Tuning a minibinder against a porin opacity type domain-containing protein

The binder covers a largely hydrophobic surface on its target, a porin opacity type domain-containing protein from an Actinomycetota bacterium. Its two helices lie across several strands, a glycine-rich loop and a helical stretch near the target's N-terminus. All structures and binding outcomes here come from a computational model, not from measurement.

Target sequence: MRCGGGRGIGLSLAALLAVAPGPIRAQDVGLGFGGATMYGGAVVPEASKVGVAFGARVAFARIIRPDLHLGMAVDWWTAERDARALDVRDIVSGLDLWKDFRLTDLLRPFVGVAVGLHSVDASREEVGDGQDPRSEAISGFRVGAGGFAGTALRATSTGAIWLVLEYRYSLASRVSNHEIRGGLRILAPGG

Starting binder, 64 residues: DEKEERFFMHSLFLSFLHHHLKILDDDDDDDDDEEKEEKKALKKIYLILYIIFKKRYIKFIKNQ

In silico complex, binder last:
Amino acid sequence: MRCGGGRGIGLSLAALLAVAPGPIRAQDVGLGFGGATMYGGAVVPEASKVGVAFGARVAFARIIRPDLHLGMAVDWWTAERDARALDVRDIVSGLDLWKDFRLTDLLRPFVGVAVGLHSVDASREEVGDGQDPRSEAISGFRVGAGGFAGTALRATSTGAIWLVLEYRYSLASRVSNHEIRGGLRILAPGG
Amino acid sequence: DEKEERFFMHSLFLSFLHHHLKILDDDDDDDDDEEKEEKKALKKIYLILYIIFKKRYIKFIKNQ
């Protein structure tokens, strides 16, 4: 079959590599907790109806620059693939790197990139036979990469809690997707 | 407290990286050339991070 889509992932990984060496310069011996975000939203994967997505991100405290952040992320989405009523689930685990822009005390837009491992499972919607060749062709592990942009809005006067709205585009073989998600972020202000 | 937090976060990150490296090593013979290149690139990123932060973790433990 024709392999057309993999170049985008290679370019995304190269862009991440081009950015990563400069920002990832750990000066201290330990990593601290910088914050956590939990979020949910809608996802539109390729060849699929709108699905649901959930996720979490844990940021490290200032290991690079004050406006550049590194975190670990886990995402989960599920959707129905149009052509054959397959339910597709993707569990993604990886690293997010993002820059925020501190426009005001209340508003912090951000942009970032991500890389990760996708564990994709596809099955027929009804109690099906697990031998469907299409589910076998989609299921499996693969590498993905993506980008995201959004904003955080301060929800408390102390800045301990922020509301986050984020758009995310992920490239991964057979499961590339768009995601819009909202969530709550806690920041660790000294303790 | 702050020391316990840093110990925990550092250990968590190393475990995360190690797990991902293991998955990337276990995959395979069915991958096409482009998939292999993508996995190789990600494996390199994770390996570099793992080595850097493992060395720092050892220093952190010795300073306790």

Each mutant is made from, and compared with, the best design so far, called the reference. Changes are always in the binder and carry forward only when a mutant becomes the reference.

Y46F removes the hydroxyl from a second-helix tyrosine resting on target Leu95. With this change, the complex is predicted to form less readily. The ring still meets Leu95, but binder His20, Leu24 and Leu42 lose target Leu117, so the hydroxyl may help seat the helices.

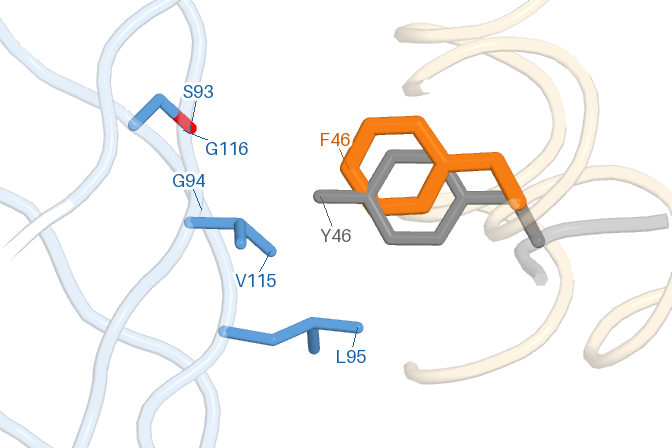
Y46F near target Leu95 and Val115, with the old side chain gray, the new one orange and target residues blue. Dashes in these pictures mark polar contacts in a single prediction; the discussion ignores those that don't recur across predictions.

F53V shrinks a second-helix side chain lying against target Leu31. Neither mutant nor reference is clearly the better predicted binder. Valine still reaches Leu31, suggesting that a ring is dispensable here.

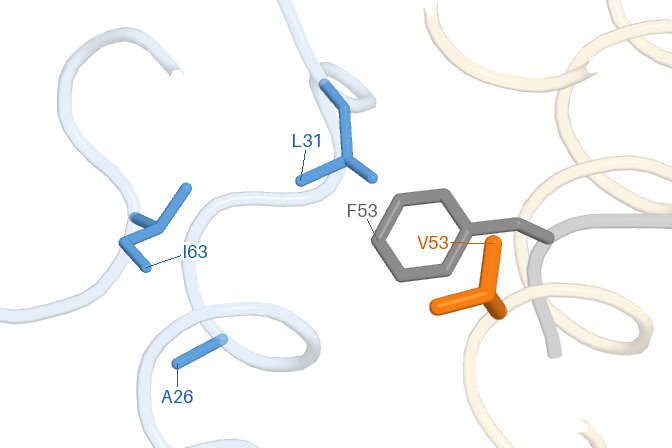
F53V near target Leu31 and Ile63.

F16L, E34H and L42G come together. First-helix Phe16 covers target Met72, Gly94 and Leu95; in the second helix, Glu34 hydrogen-bonds to target Gly6, and Leu42 touches target Val115, Leu117 and Val143. The computed outcome is strongly negative for binding. No reliable bound arrangement emerges. Lost hydrophobic bulk and a helix-weakening glycine are plausible causes, though neither is isolated.

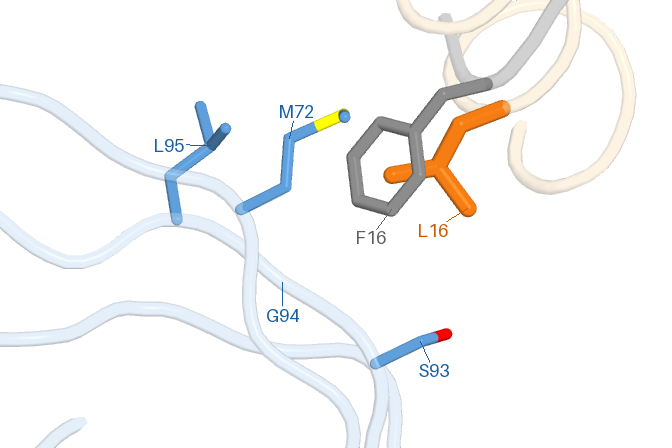
F16L near target Met72, Gly94 and Leu95.

R6Q removes a positive charge from the first helix, where it meets target Gly30 and Leu31. The complex is expected to form more readily, and this mutant becomes the reference. Glutamine keeps both contacts, while binder Arg56 gains a hydrogen bond to the Gly30 backbone. A neutral side chain probably sits more comfortably near target Arg62.

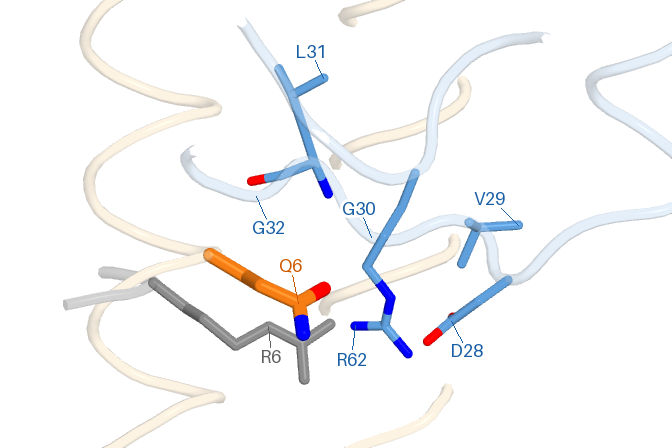
R6Q near target Gly30, Leu31 and Arg62.

A41F, L42I and R56L alter the second helix. Binder Ala41 grazes target Leu13, Leu42 sits on the strands, and Arg56 holds target Val29 and Gly30. Of the two designs, the reference is the better predicted binder. The new phenylalanine reaches target Gly10, but isoleucine loses target Leu117 and leucine cannot bond to Gly30. Either loss could matter.

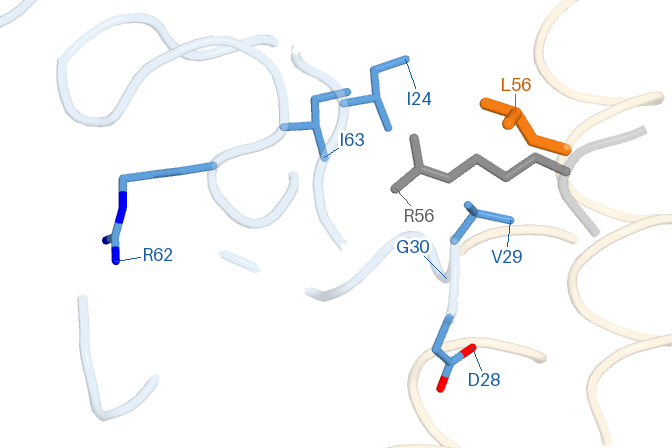
R56L near target Val29 and Gly30.

F13Y adds a hydroxyl to a first-helix ring nestled among target Leu31, Phe60, Met72 and Leu95. The computed effect on binding is strongly negative. Tyrosine retains only target Phe60 and Met72, probably because this oily patch accommodates a polar group poorly.

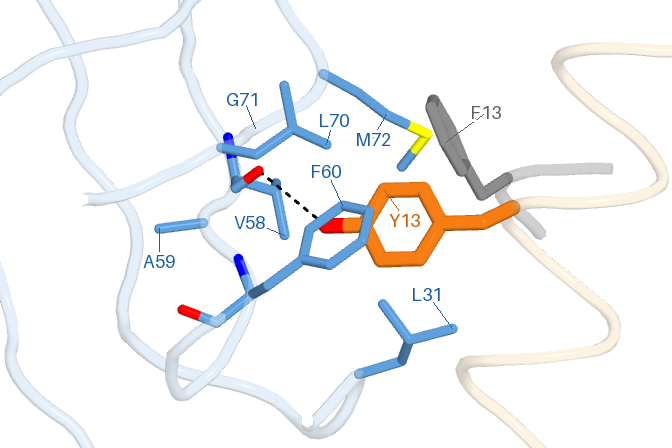
F13Y near target Leu31, Phe60 and Met72.

E34S, K39I and F60L span the second helix, whose Glu34 brushes target Gly5 and Gly6, Lys39 touches target Val143, and Phe60 touches target Gly30. The complex is predicted to form far less readily. Isoleucine keeps Val143, but the other new residues find no lasting partner. Binder His10 and Arg56 each lose a hydrogen bond to the target loop, which may contribute.

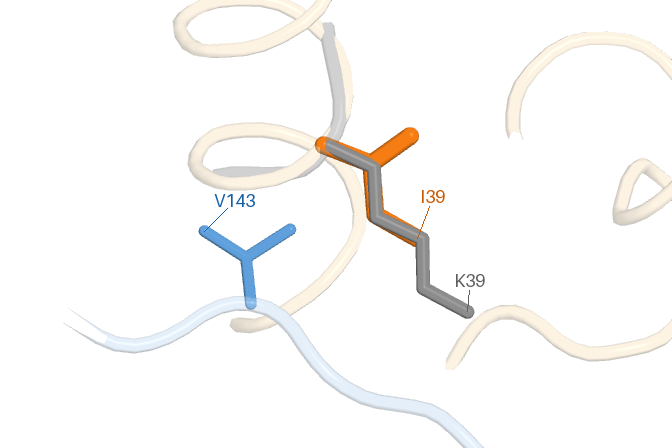
K39I near target Val143, with the old binder overlaid on the new pose.

Q6K, E35D and R56I replace binder Gln6 and Arg56, both on the loop around target Gly30, and Glu35, which skims target Ser173. The reference is by far the better predicted binder. Lysine keeps its loop contacts but puts a positive charge near target Arg62, isoleucine loses the Gly30 hydrogen bond, and aspartate hardly engages. Repulsion would fit the R6Q result, though it is not isolated here.

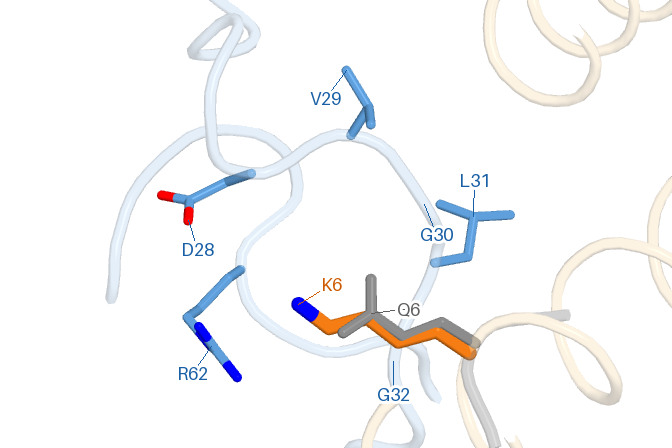
Q6K near target Gly30, Leu31 and Arg62.

F53R puts a charge where the binder's ring meets target Leu31 and Ile63. The computed outcome is negative for binding. Arginine makes only glancing contacts, and binder Arg56 loses its bond to target Gly30. Since valine is tolerated, charge in a hydrophobic spot is the likelier problem than loss of the ring.

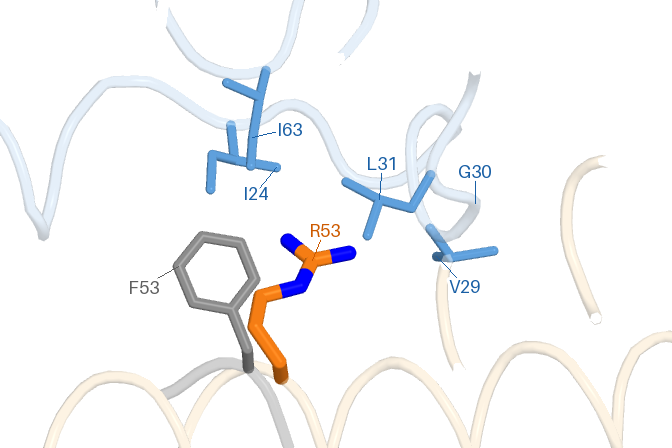
F53R near target Ile24, Leu31 and Ile63.

E5R, E38Y and F53Y replace binder Glu5, which bonds to the backbone of target Phe33, Glu38, which touches target Ile9 and Val143, and the same Phe53. The complex is expected to form about as readily. Arginine loses its hold, while the tyrosines bond to the backbones of target Gly6 and Val19, respectively. Gains and losses may cancel.

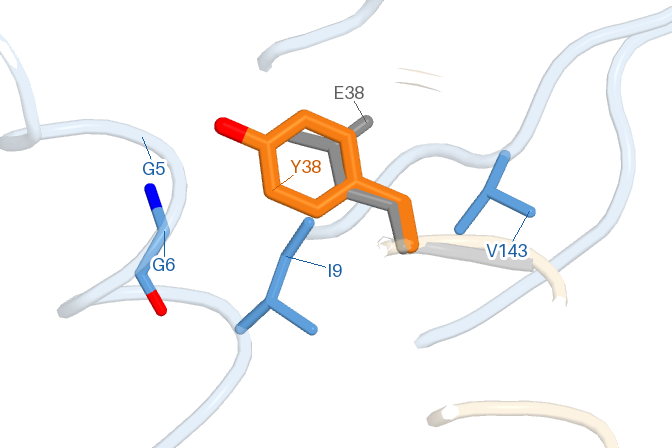
E38Y near target Gly6, Ile9 and Val143.

I23L, E35R and K59R alter binder Ile23, which rests on target Leu117 and Phe141, and two residues that lightly brush target Ser173 and Val29. Neither design stands out as the better predicted binder. Binder Arg59 gains a salt bridge to target Asp28, and Arg35 bonds to the Phe141 backbone. However, leucine loses Phe141 and Arg35 approaches target Arg142, perhaps offsetting those gains.

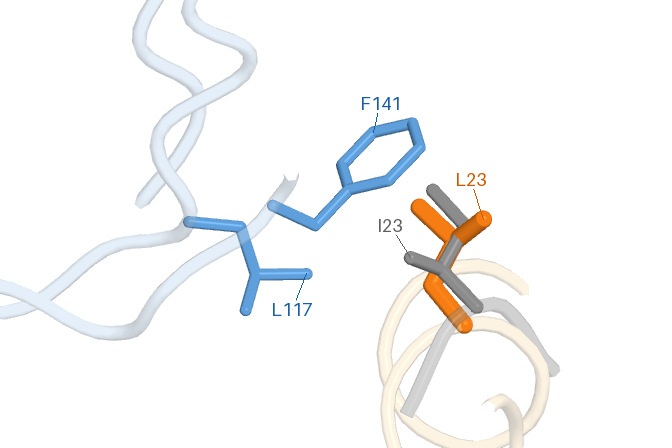
I23L near target Leu117 and Phe141.

H10Y, H20N and I45F reach all three target regions. Binder His10 bonds to the backbones of target Val29 and Leu31, His20 holds target Ser93 and Leu117, and Ile45 touches target Leu13. The computed outcome is positive for binding, and all three changes enter the reference. Phenylalanine spreads across target Leu13, Leu16 and Leu17, while tyrosine keeps the Val29 bond and asparagine a bond to Ser93. Wider hydrophobic coverage may help, but no single change can take the credit.

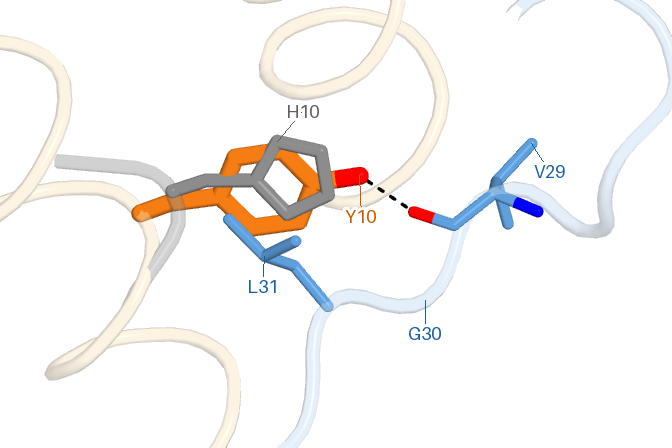
H10Y near target Val29, Gly30 and Leu31.

F45M swaps the ring on target Leu13, Leu16 and Leu17 for a flexible chain. The complex is predicted to form about as readily. Methionine reaches the same leucines, suggesting that hydrophobic reach serves here without aromaticity.

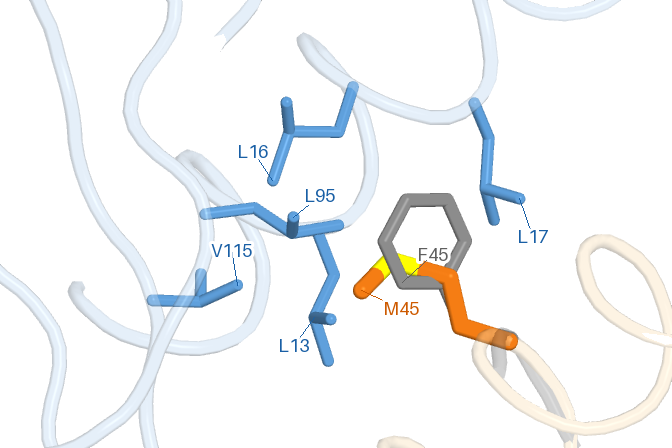
F45M near target Leu13, Leu16 and Leu17.

N20Q lengthens the first-helix amide that bonds to target Ser93. Neither version is the clearly better binder in the model. Glutamine keeps the bond and adds target Leu117, a contact that apparently offers little net benefit.

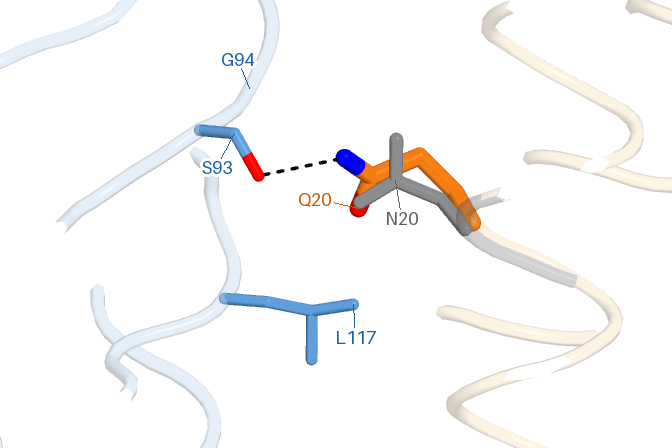
N20Q near target Ser93 and Leu117.

E38G, R56K and K59E alter the second helix. Binder Glu38 touches target Gly6, Ile9 and Val143, Arg56 bonds to the backbones of target Ile24, Asp28 and Gly30, and Lys59 touches target Val29. Computed binding is essentially flat. Lysine keeps only Ile24, and the other two positions largely disengage. New contacts from binder Glu35 to target Arg142 and Val143 may compensate.

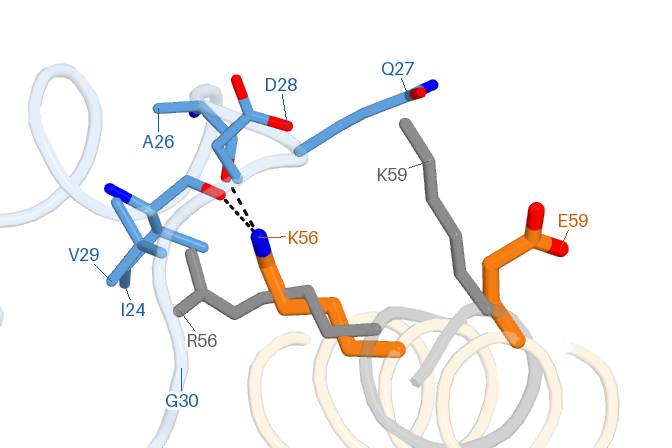
R56K and K59E near target Ile24, Asp28 and Val29.

F13D puts a short acid in place of the ring amid target Leu31, Phe60, Met72 and Leu95. The complex is expected to form far less readily. The model cannot place the binder with confidence, probably because aspartate both empties the hydrophobic site and brings a charge into it.

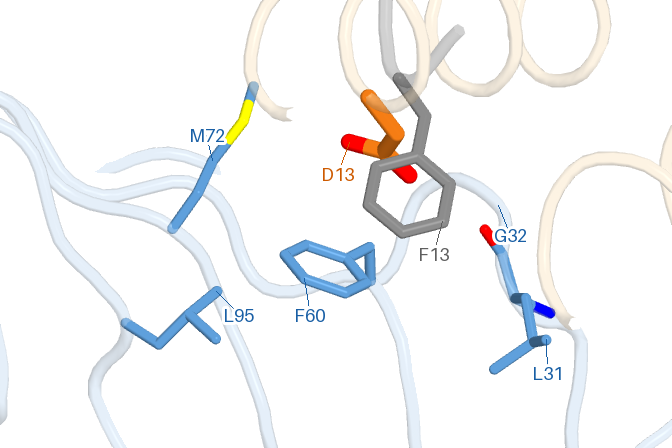
F13D near target Leu31, Phe60, Met72 and Leu95.

E5F, L42V and F60V replace binder Glu5 on target Phe33, Leu42 on target Val115 and Val143, and binder Phe60, which now just grazes target Val29. The reference is much the better predicted binder. Phenylalanine touches Phe33 without the hydrogen bond, binder Val42 trades Val115 for target Leu13, and Val60 makes no lasting contact. Because an earlier mutant tolerates losing the Phe33 bond, suspicion falls more on the valines, which also suit helices poorly.

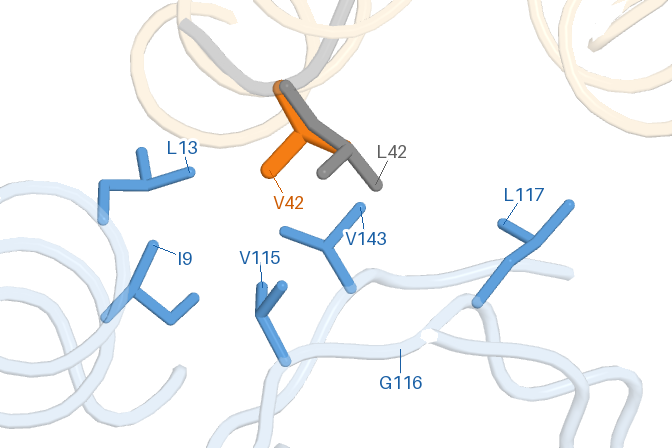
L42V near target Leu13, Val115 and Val143.

E5S, N20Q and K59E change the residues touching target Phe33, Ser93 and Val29, respectively. The computed outcome is negative for binding. Serine and glutamine keep their hydrogen bonds, glutamate lets go, and binder Gln6, Tyr10 and Phe13 each lose a loop contact. Similar losses are tolerated earlier, so the contacts do not clearly explain this result.

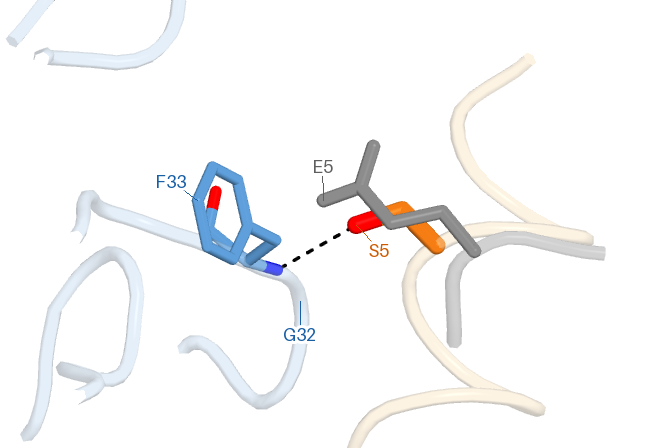
E5S near target Gly32 and Phe33.

The best design carries R6Q, H10Y, H20N and I45F. It is predicted to bind far better than the start, with a confidently modelled interface.

Final binder: DEKEEQFFMYSLFLSFLHHNLKILDDDDDDDDDEEKEEKKALKKFYLILYIIFKKRYIKFIKNQ

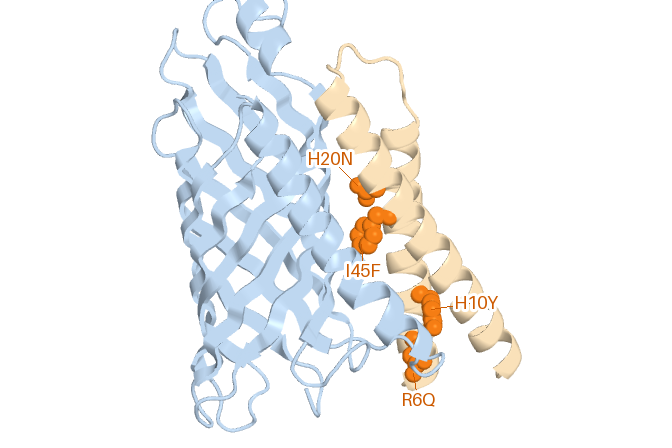
The final complex, with the target pale blue, the binder pale orange and side chains that differ from the start as orange spheres.

The predictions favor a hydrophobic center, with binder Met9, Phe13 and Phe16 covering the patch around target Leu31, Phe60, Met72 and Leu95. The evidence is firmest for phenylalanine at position 13, where both a hydroxyl and an acid are very costly. On the second helix, they favor tyrosine over phenylalanine at 46, accept phenylalanine or methionine at 45, and prefer an uncharged, largely hydrophobic residue at 53. Leucine looks safest at 42, although its replacements all come with other changes.

Around that center, the predictions favor neutral glutamine at binder position 6 and accept tyrosine at 10 and either amide at 20, facing target Ser93. At 56, a side chain that donates hydrogen bonds to the target backbone appears preferable to a purely hydrophobic one, again judging from combined changes. The things to avoid are positive charge near target Arg62, polar groups in place of binder Phe13, and arginine against target Leu31 and Ile63.